The target is a DUF3135 domain-containing protein from Idiomarinaceae. Its binding site combines a lysine-bearing loop, a neighbouring patch of hydrophobic side chains and a polar stretch nearer the N-terminus.

Target sequence: MNQPYYPVRNRRPQRERKPKPENLSYFEQAFSCLKQAPERIEILRENLAHYQQKKHLPKSAKAAITRFEYLLAVTEDPEEMERRVMEDSYEGRKFRQMPLLLKGLCPE

The starting design is a helical minibinder of 87 residues: ETLEELKEIVEEIAEIAKEYMQFPANKRAVKANIRYFRRKLRIIKRELRELKREYEDDEEKLREIEELIKKVEQLIEFLEEFLEKLS

Computed backbone of the complex, before any changes:
Amino acid sequence: MNQPYYPVRNRRPQRERKPKPENLSYFEQAFSCLKQAPERIEILRENLAHYQQKKHLPKSAKAAITRFEYLLAVTEDPEEMERRVMEDSYEGRKFRQMPLLLKGLCPE
Amino acid sequence: ETLEELKEIVEEIAEIAKEYMQFPANKRAVKANIRYFRRKLRIIKRELRELKREYEDDEEKLREIEELIKKVEQLIEFLEEFLEKLS
Repeated sequence: MNQPYYPVRNRRPQRERKPKPENLSYFEQAFSCLKQAPERIEILRENLAHYQQKKHLPKSAKAAITRFEYLLAVTEDPEEMERRVMEDSYEGRKFRQMPLLLKGLCPE
Repeated sequence: ETLEELKEIVEEIAEIAKEYMQFPANKRAVKANIRYFRRKLRIIKRELRELKREYEDDEEKLREIEELIKKVEQLIEFLEEFLEKLS
């Protein structure tokens, strides 16, 4: 008895696997505002410094803060930042785990 | 740990939750953060109930602990309402 055998289901409802849509309009609007007025990168730096002091955020939010710290150390180009954060990938999703970092980039 | 540490945690959670309410952010990350805070507050409430037994003979400490438990309960309700709004 060398191989366990599992019954095969012939009639599972087969559907196109739908990715759960993530509404990225918040991030799109924030980067649009940053591209329109690149000097607002200082608001992002202020948010970064502010949330770096928080002690009780979840690990995913803290990791996002660290990723933004690295990102700002390697680029100040809003287009490059947007590309990395908005990427439809594991890496992009990690950036998006702390959306409060982008608060205030759109002045309204 | 200490009552002062628990107060600090609750105050930080309340501050950040208010910020999420004021800034329209993507629902997925907001929900994840709010659920984390709700879980953490439930743990804190349990710790505060245990702490009451350690200060059974200290009337002032017991009052402070009970006030913090009420704040935690109110904050949990707030987070639950916020999560329903985000659904």

The binder's first helix runs along the target loop from Lys54 to Leu57 and reaches target Tyr51, Leu100 and Lys103. The binder loop that follows lies against target Tyr26, Phe27 and Pro99, and the second helix returns past target Glu22 and Gln97 to Pro58. All structures and binding outcomes described here are computed, and none has been measured.

## Mutant 1: positions 15, 19 and 23

The predicted effect of E15D+E19M+F23D on binding, judged against the starting design as parent, is a large reduction. In the parent, Glu15 and Glu19 form salt bridges with target Lys54 and Lys103, respectively, and Phe23 rests against that same Lys103. The mutant cannot be placed reliably on the target, so its contacts offer no explanation.

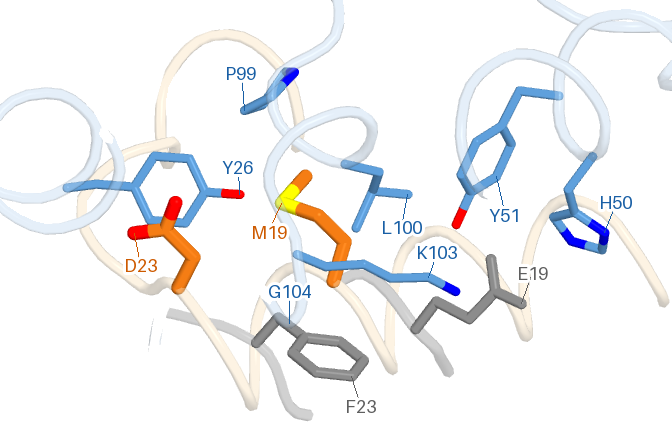
E19M and F23D, laid onto the parent's pose near target Tyr51, Leu100 and Lys103, with old side chains gray, new ones orange and target residues blue. Only one of the repeated predictions is pictured each time, with dashes for its possible hydrogen bonds; the text counts only contacts that most of the models share.

## Mutant 2: positions 12, 19 and 28

Predicted affinity after E12Y+E19Q+R28L is greatly reduced. Binder Glu12 hydrogen-bonds to the backbone of target Lys55 and His56, whereas Tyr12 lies among target Tyr51, Leu57, Met98 and Leu100 in a shifted pose. Binder Gln19 and Leu28 lack the parent's salt bridges to target Lys103 and Glu22. The new hydrophobic contacts apparently fail to replace these polar ones.

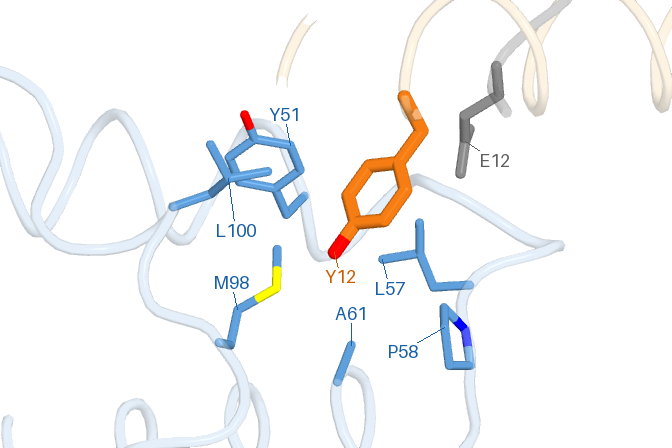
E12Y near target Tyr51, Leu57, Met98 and Leu100, with the parent laid onto the new pose.

## Mutant 3: positions 9, 12 and 26

The modelled interaction between the target and the I9L+E12T+N26F mutant suffers badly. The parent's Ile9 and Glu12 both meet target His56, while its Asn26 hydrogen-bonds to target Glu22. No dependable arrangement emerges for the mutant, and the three substitutions cannot be judged separately.

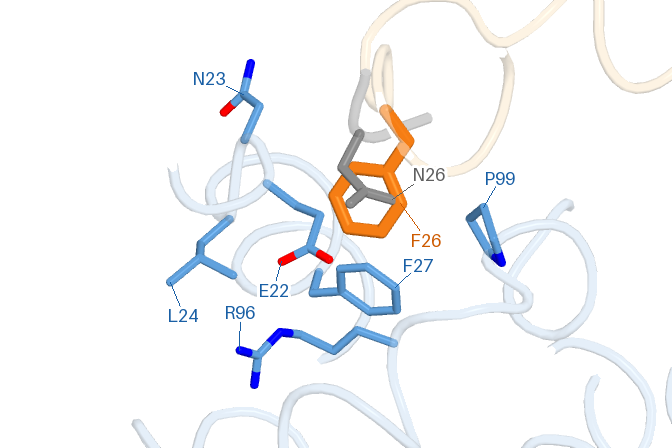
N26F with target Glu22, Asn23 and Phe27.

## Mutant 4: positions 12 and 26

The computed effect of E12F+N26D is a large loss of binding. Binder Phe12 still lies against target Lys54 and His56, but its ring cannot make glutamate's hydrogen bonds to the backbone. Binder Asp26 loses asparagine's contacts with target Glu22 and Phe27, perhaps because the two acids repel.

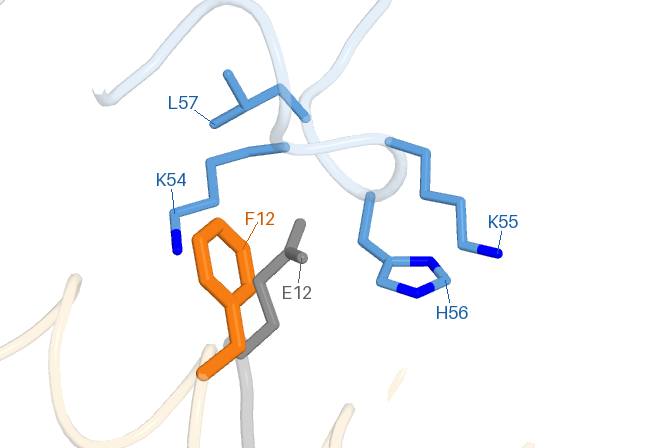
E12F beside the target loop from Lys54 to Leu57.

## Mutant 5: positions 24, 25 and 36

Affinity after P24E+A25N+Y36R is expected to fall sharply. Binder Arg36 keeps target Pro58 and hydrogen-bonds to Ser60, but gives up tyrosine's contact with Leu57. In the binder loop, Glu24 finds no lasting partner, and Asn25 only grazes the target where alanine fitted against Tyr26 and Pro99. Polar groups may suit these nonpolar surfaces poorly.

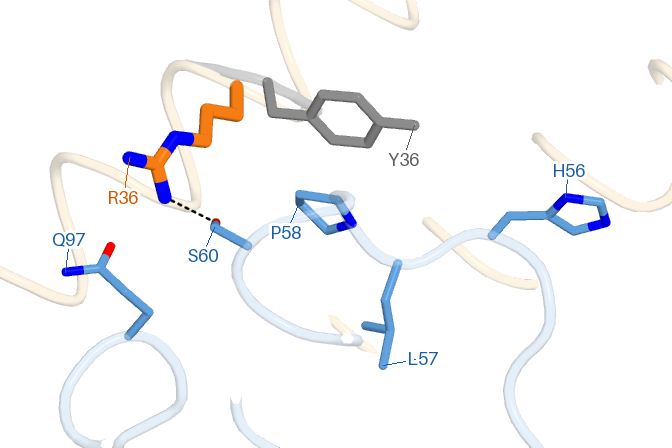
Y36R with target Leu57, Pro58 and Ser60.

## Mutant 6: positions 12 and 37

The predicted interaction with the E12R+F37G mutant suffers severely. Arginine brings positive charge to a position facing target Lys54 and Lys55, and glycine removes the ring that touches target Pro58 and may loosen the second helix. Either could matter, but the mutant's placement is too uncertain to tell.

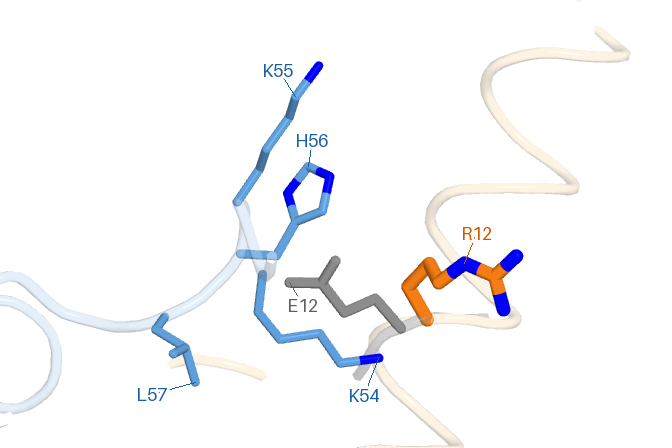
E12R with target Lys54, Lys55 and His56.

## Mutant 7: positions 1 and 19

The predicted effect of E1M+E19D on binding is an improvement, and this mutant becomes the parent. Binder Asp19 keeps the hydrogen bond to target Tyr51, the salt bridge to Lys103 and the contact with Leu100, although it no longer packs against Tyr51. A shorter acid may hold the same partners at less cost in flexibility. Binder position 1 makes no persistent target contact before or after, which points to Asp19 without isolating it.

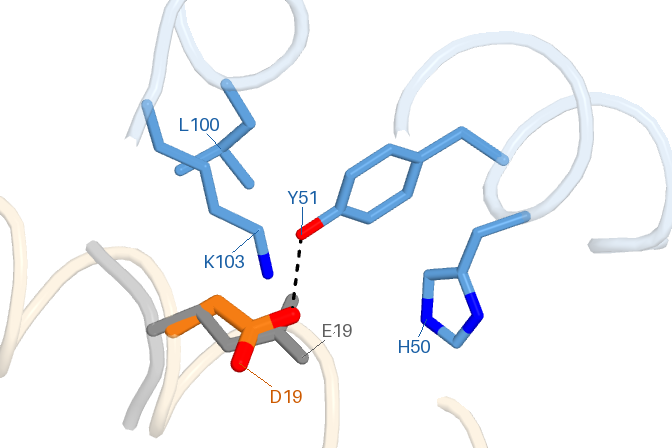
E19D among target Tyr51, Leu100 and Lys103.

## Mutant 8: positions 25 and 26

Computed affinity after A25Q+N26F is far below that of the new parent. Binder Gln25 merely brushes target Asn23 and Tyr26, losing alanine's fit against Pro99. Binder Phe26 reaches target Tyr26 but abandons Glu22 and Phe27. The two larger side chains together seem to fit this edge poorly.

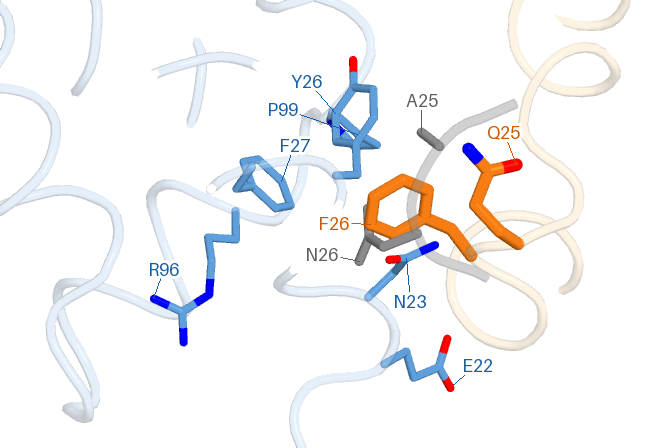
A25Q and N26F near target Glu22, Tyr26, Phe27 and Pro99.

## Mutant 9: positions 20, 25 and 26

The modelled interaction with the Y20F+A25Q+N26F mutant suffers, though less than with the preceding one. Binder Phe20 meets target Met98 and Leu100 instead of Pro99 and Leu100, and binder Phe26 now covers target Tyr26, Phe27 and Pro99. As the only difference between the two mutants, Y20F appears to soften the loss, possibly by letting the loop settle differently.

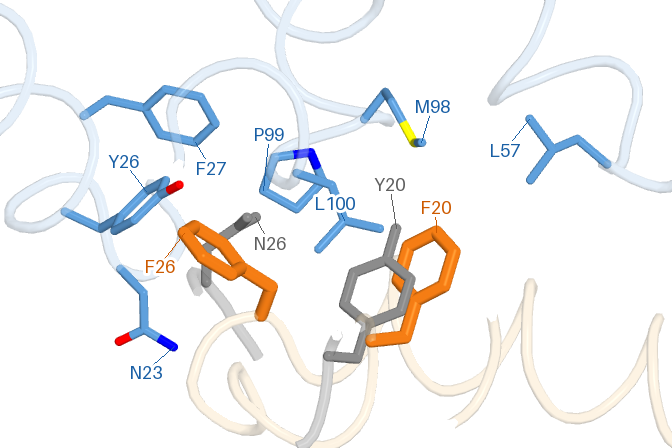
Y20F and N26F with target Tyr26, Phe27, Met98, Pro99 and Leu100.

## Mutant 10: positions 15, 23 and 37

The expected effect of E15Y+F23K+F37L on binding is a steep reduction. The substitutions remove the acid paired with target Lys54, put a lysine where phenylalanine meets target Lys103, and shrink the side chain at target Pro58. Charge repulsion is plausible, but there is no trustworthy model of the complex to confirm it.

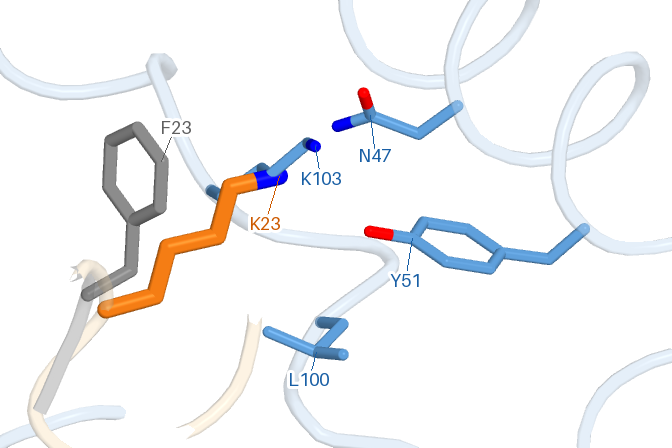
F23K, laid onto the parent's pose near target Tyr51, Leu100 and Lys103.

## Mutant 11: positions 9 and 20

Predicted affinity after I9L+Y20W is much reduced. Binder Leu9 retains target His56, and binder Trp20 adds target Met98 to Pro99 and Leu100. Nearby, binder Phe23 leaves target Lys103 for Tyr26, Pro99 and Leu100, while binder Glu12 and Ala25 lose packing against target His56 and Pro99, respectively. The larger ring may be displacing its neighbours.

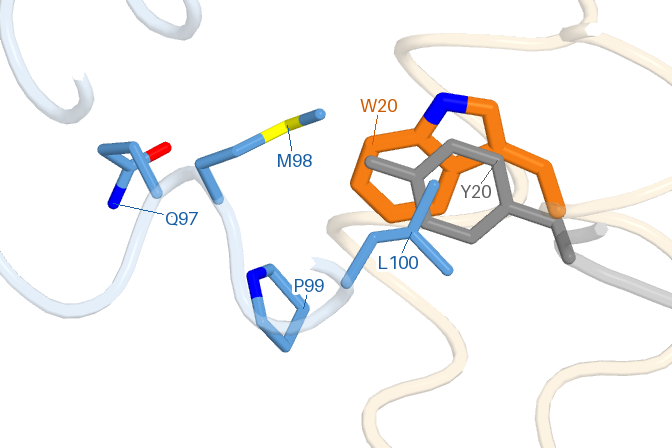
Y20W against target Met98, Pro99 and Leu100.

## Mutant 12: positions 9 and 36

The computed interaction with the I9L+Y36W mutant suffers greatly. Binder Leu9 again keeps target His56, which binder Trp36 now touches along with Leu57 and Pro58. However, binder Phe37 loses target Pro58, and binder Arg28 loses its salt bridge to target Glu22. Crowding by tryptophan is one reading, but I9L, shared with the preceding mutant, could contribute to both losses.

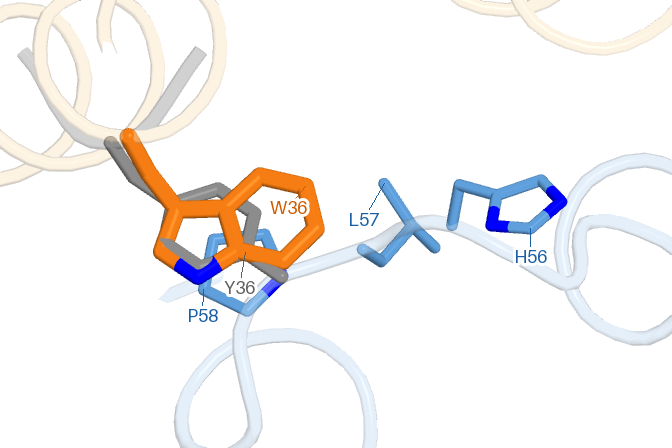
Y36W beside target His56, Leu57 and Pro58.

## Mutant 13: positions 25 and 29

The predicted effect of A25Q+A29I on binding is roughly neutral, and the parent is retained. Binder Gln25 keeps target Tyr26 but not Pro99, while binder Ile29 keeps target Pro99 but not Gln97. Binder Asn26 loses target Glu22 and Phe27, which may be offset by binder Phe23 spreading onto target Tyr26, Pro99 and Leu100.

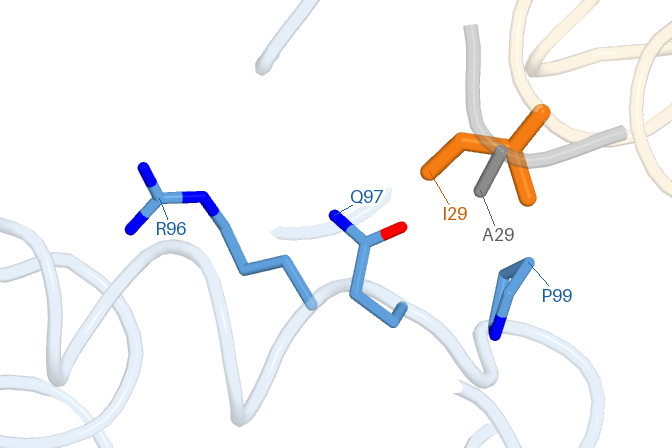
A29I with target Arg96, Gln97 and Pro99.

## Mutant 14: positions 15 and 40

Modelled affinity after E15Q+K40P drops steeply. Binder Gln15 loses the salt bridge to target Lys54, and binder Pro40 loses lysine's contact with target His56. Proline probably distorts the second helix, consistent with nearby binder Phe37 leaving target Pro58.

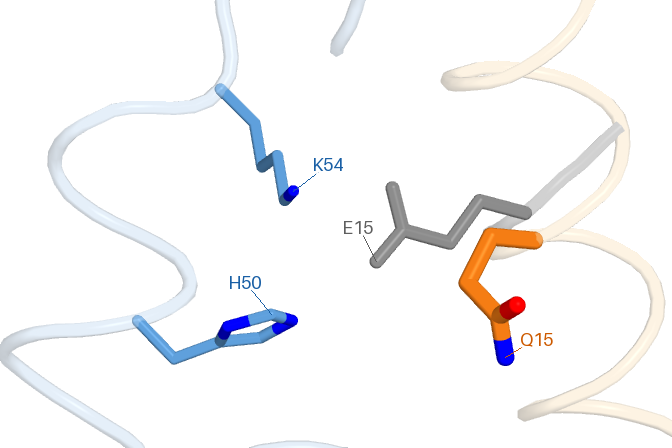
E15Q near target His50 and Lys54.

## Mutant 15: positions 26 and 33

The interaction with the N26R+N33L mutant is predicted to suffer heavily. Binder Leu33 settles against target Pro58, which the parent's asparagine only skims, but binder Arg26 loses target Glu22 and Phe27. Binder Ala25 and Arg28 also part from target Pro99 and Glu22, respectively, suggesting a wider disturbance around the binder loop.

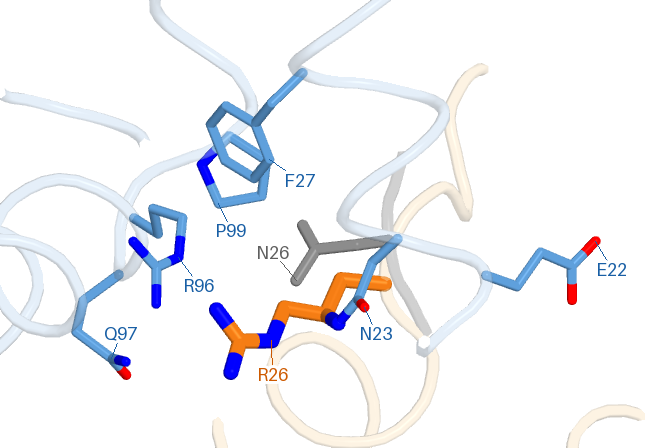
N26R with target Glu22, Asn23 and Phe27.

## Mutant 16: positions 15, 16 and 23

The computed effect of E15Q+I16V+F23I on binding is an improvement, and all three substitutions are carried forward. Binder Gln15 replaces the salt bridge to target Lys54 with a hydrogen bond, and binder Val16 preserves packing against target Lys54 and Leu57. Binder Ile23 keeps target Lys103 and adds Tyr26, Pro99 and Leu100. Binder Pro24 also gains target Tyr26, while binder Arg28 loses its salt bridge to target Glu22.

Isoleucine may fit the hydrophobic patch more snugly. Yet Phe23 reaches the same residues in mutant 13 without a net gain, and no single substitution can take the credit.

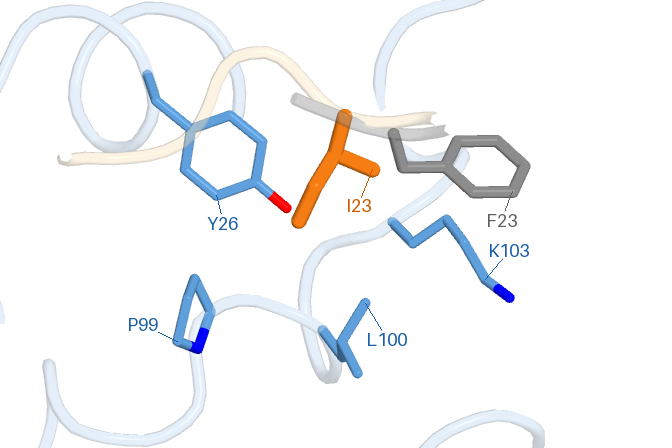
F23I among target Tyr26, Pro99, Leu100 and Lys103.

## What the target favors

The best design by prediction is mutant 16, which carries E1M+E15Q+I16V+E19D+F23I relative to the start.

Final sequence: MTLEELKEIVEEIAQVAKDYMQIPANKRAVKANIRYFRRKLRIIKRELRELKREYEDDEEKLREIEELIKKVEQLIEFLEEFLEKLS

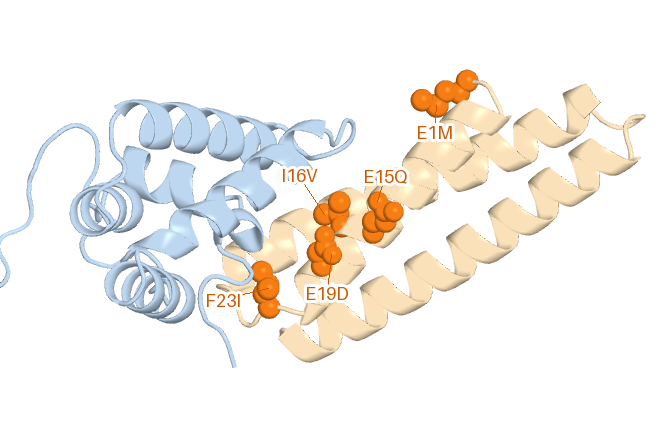
The whole final complex, with the target pale blue, the binder pale orange and side chains that differ from the start as orange spheres.

The predictions favor two acidic anchors on the binder's first helix: Glu12, which hydrogen-bonds to the backbone of target Lys55 and His56, and a short acid at position 19, which engages target Tyr51 and Lys103. Between them, position 15 can meet target Lys54 with glutamate or glutamine, and position 16 suits a branched hydrophobic residue against target Leu57.

Over the target patch of Tyr26, Pro99 and Leu100, they favor binder Tyr20 and Ile23, with Pro24 and a small Ala25 alongside. Binder Tyr36 and Phe37 cover target Pro58. Binder Asn26 is worth keeping, since every mutant that replaces it fares worse, although its contacts can be lost without a net predicted penalty.

The predictions disfavor combinations that replace Glu12, remove the acid at 19, put charge at 23, pair Leu9 with tryptophan at 20 or 36, or bring glycine or proline into the second helix. Because every mutant carries several substitutions, these preferences at individual positions remain inferences.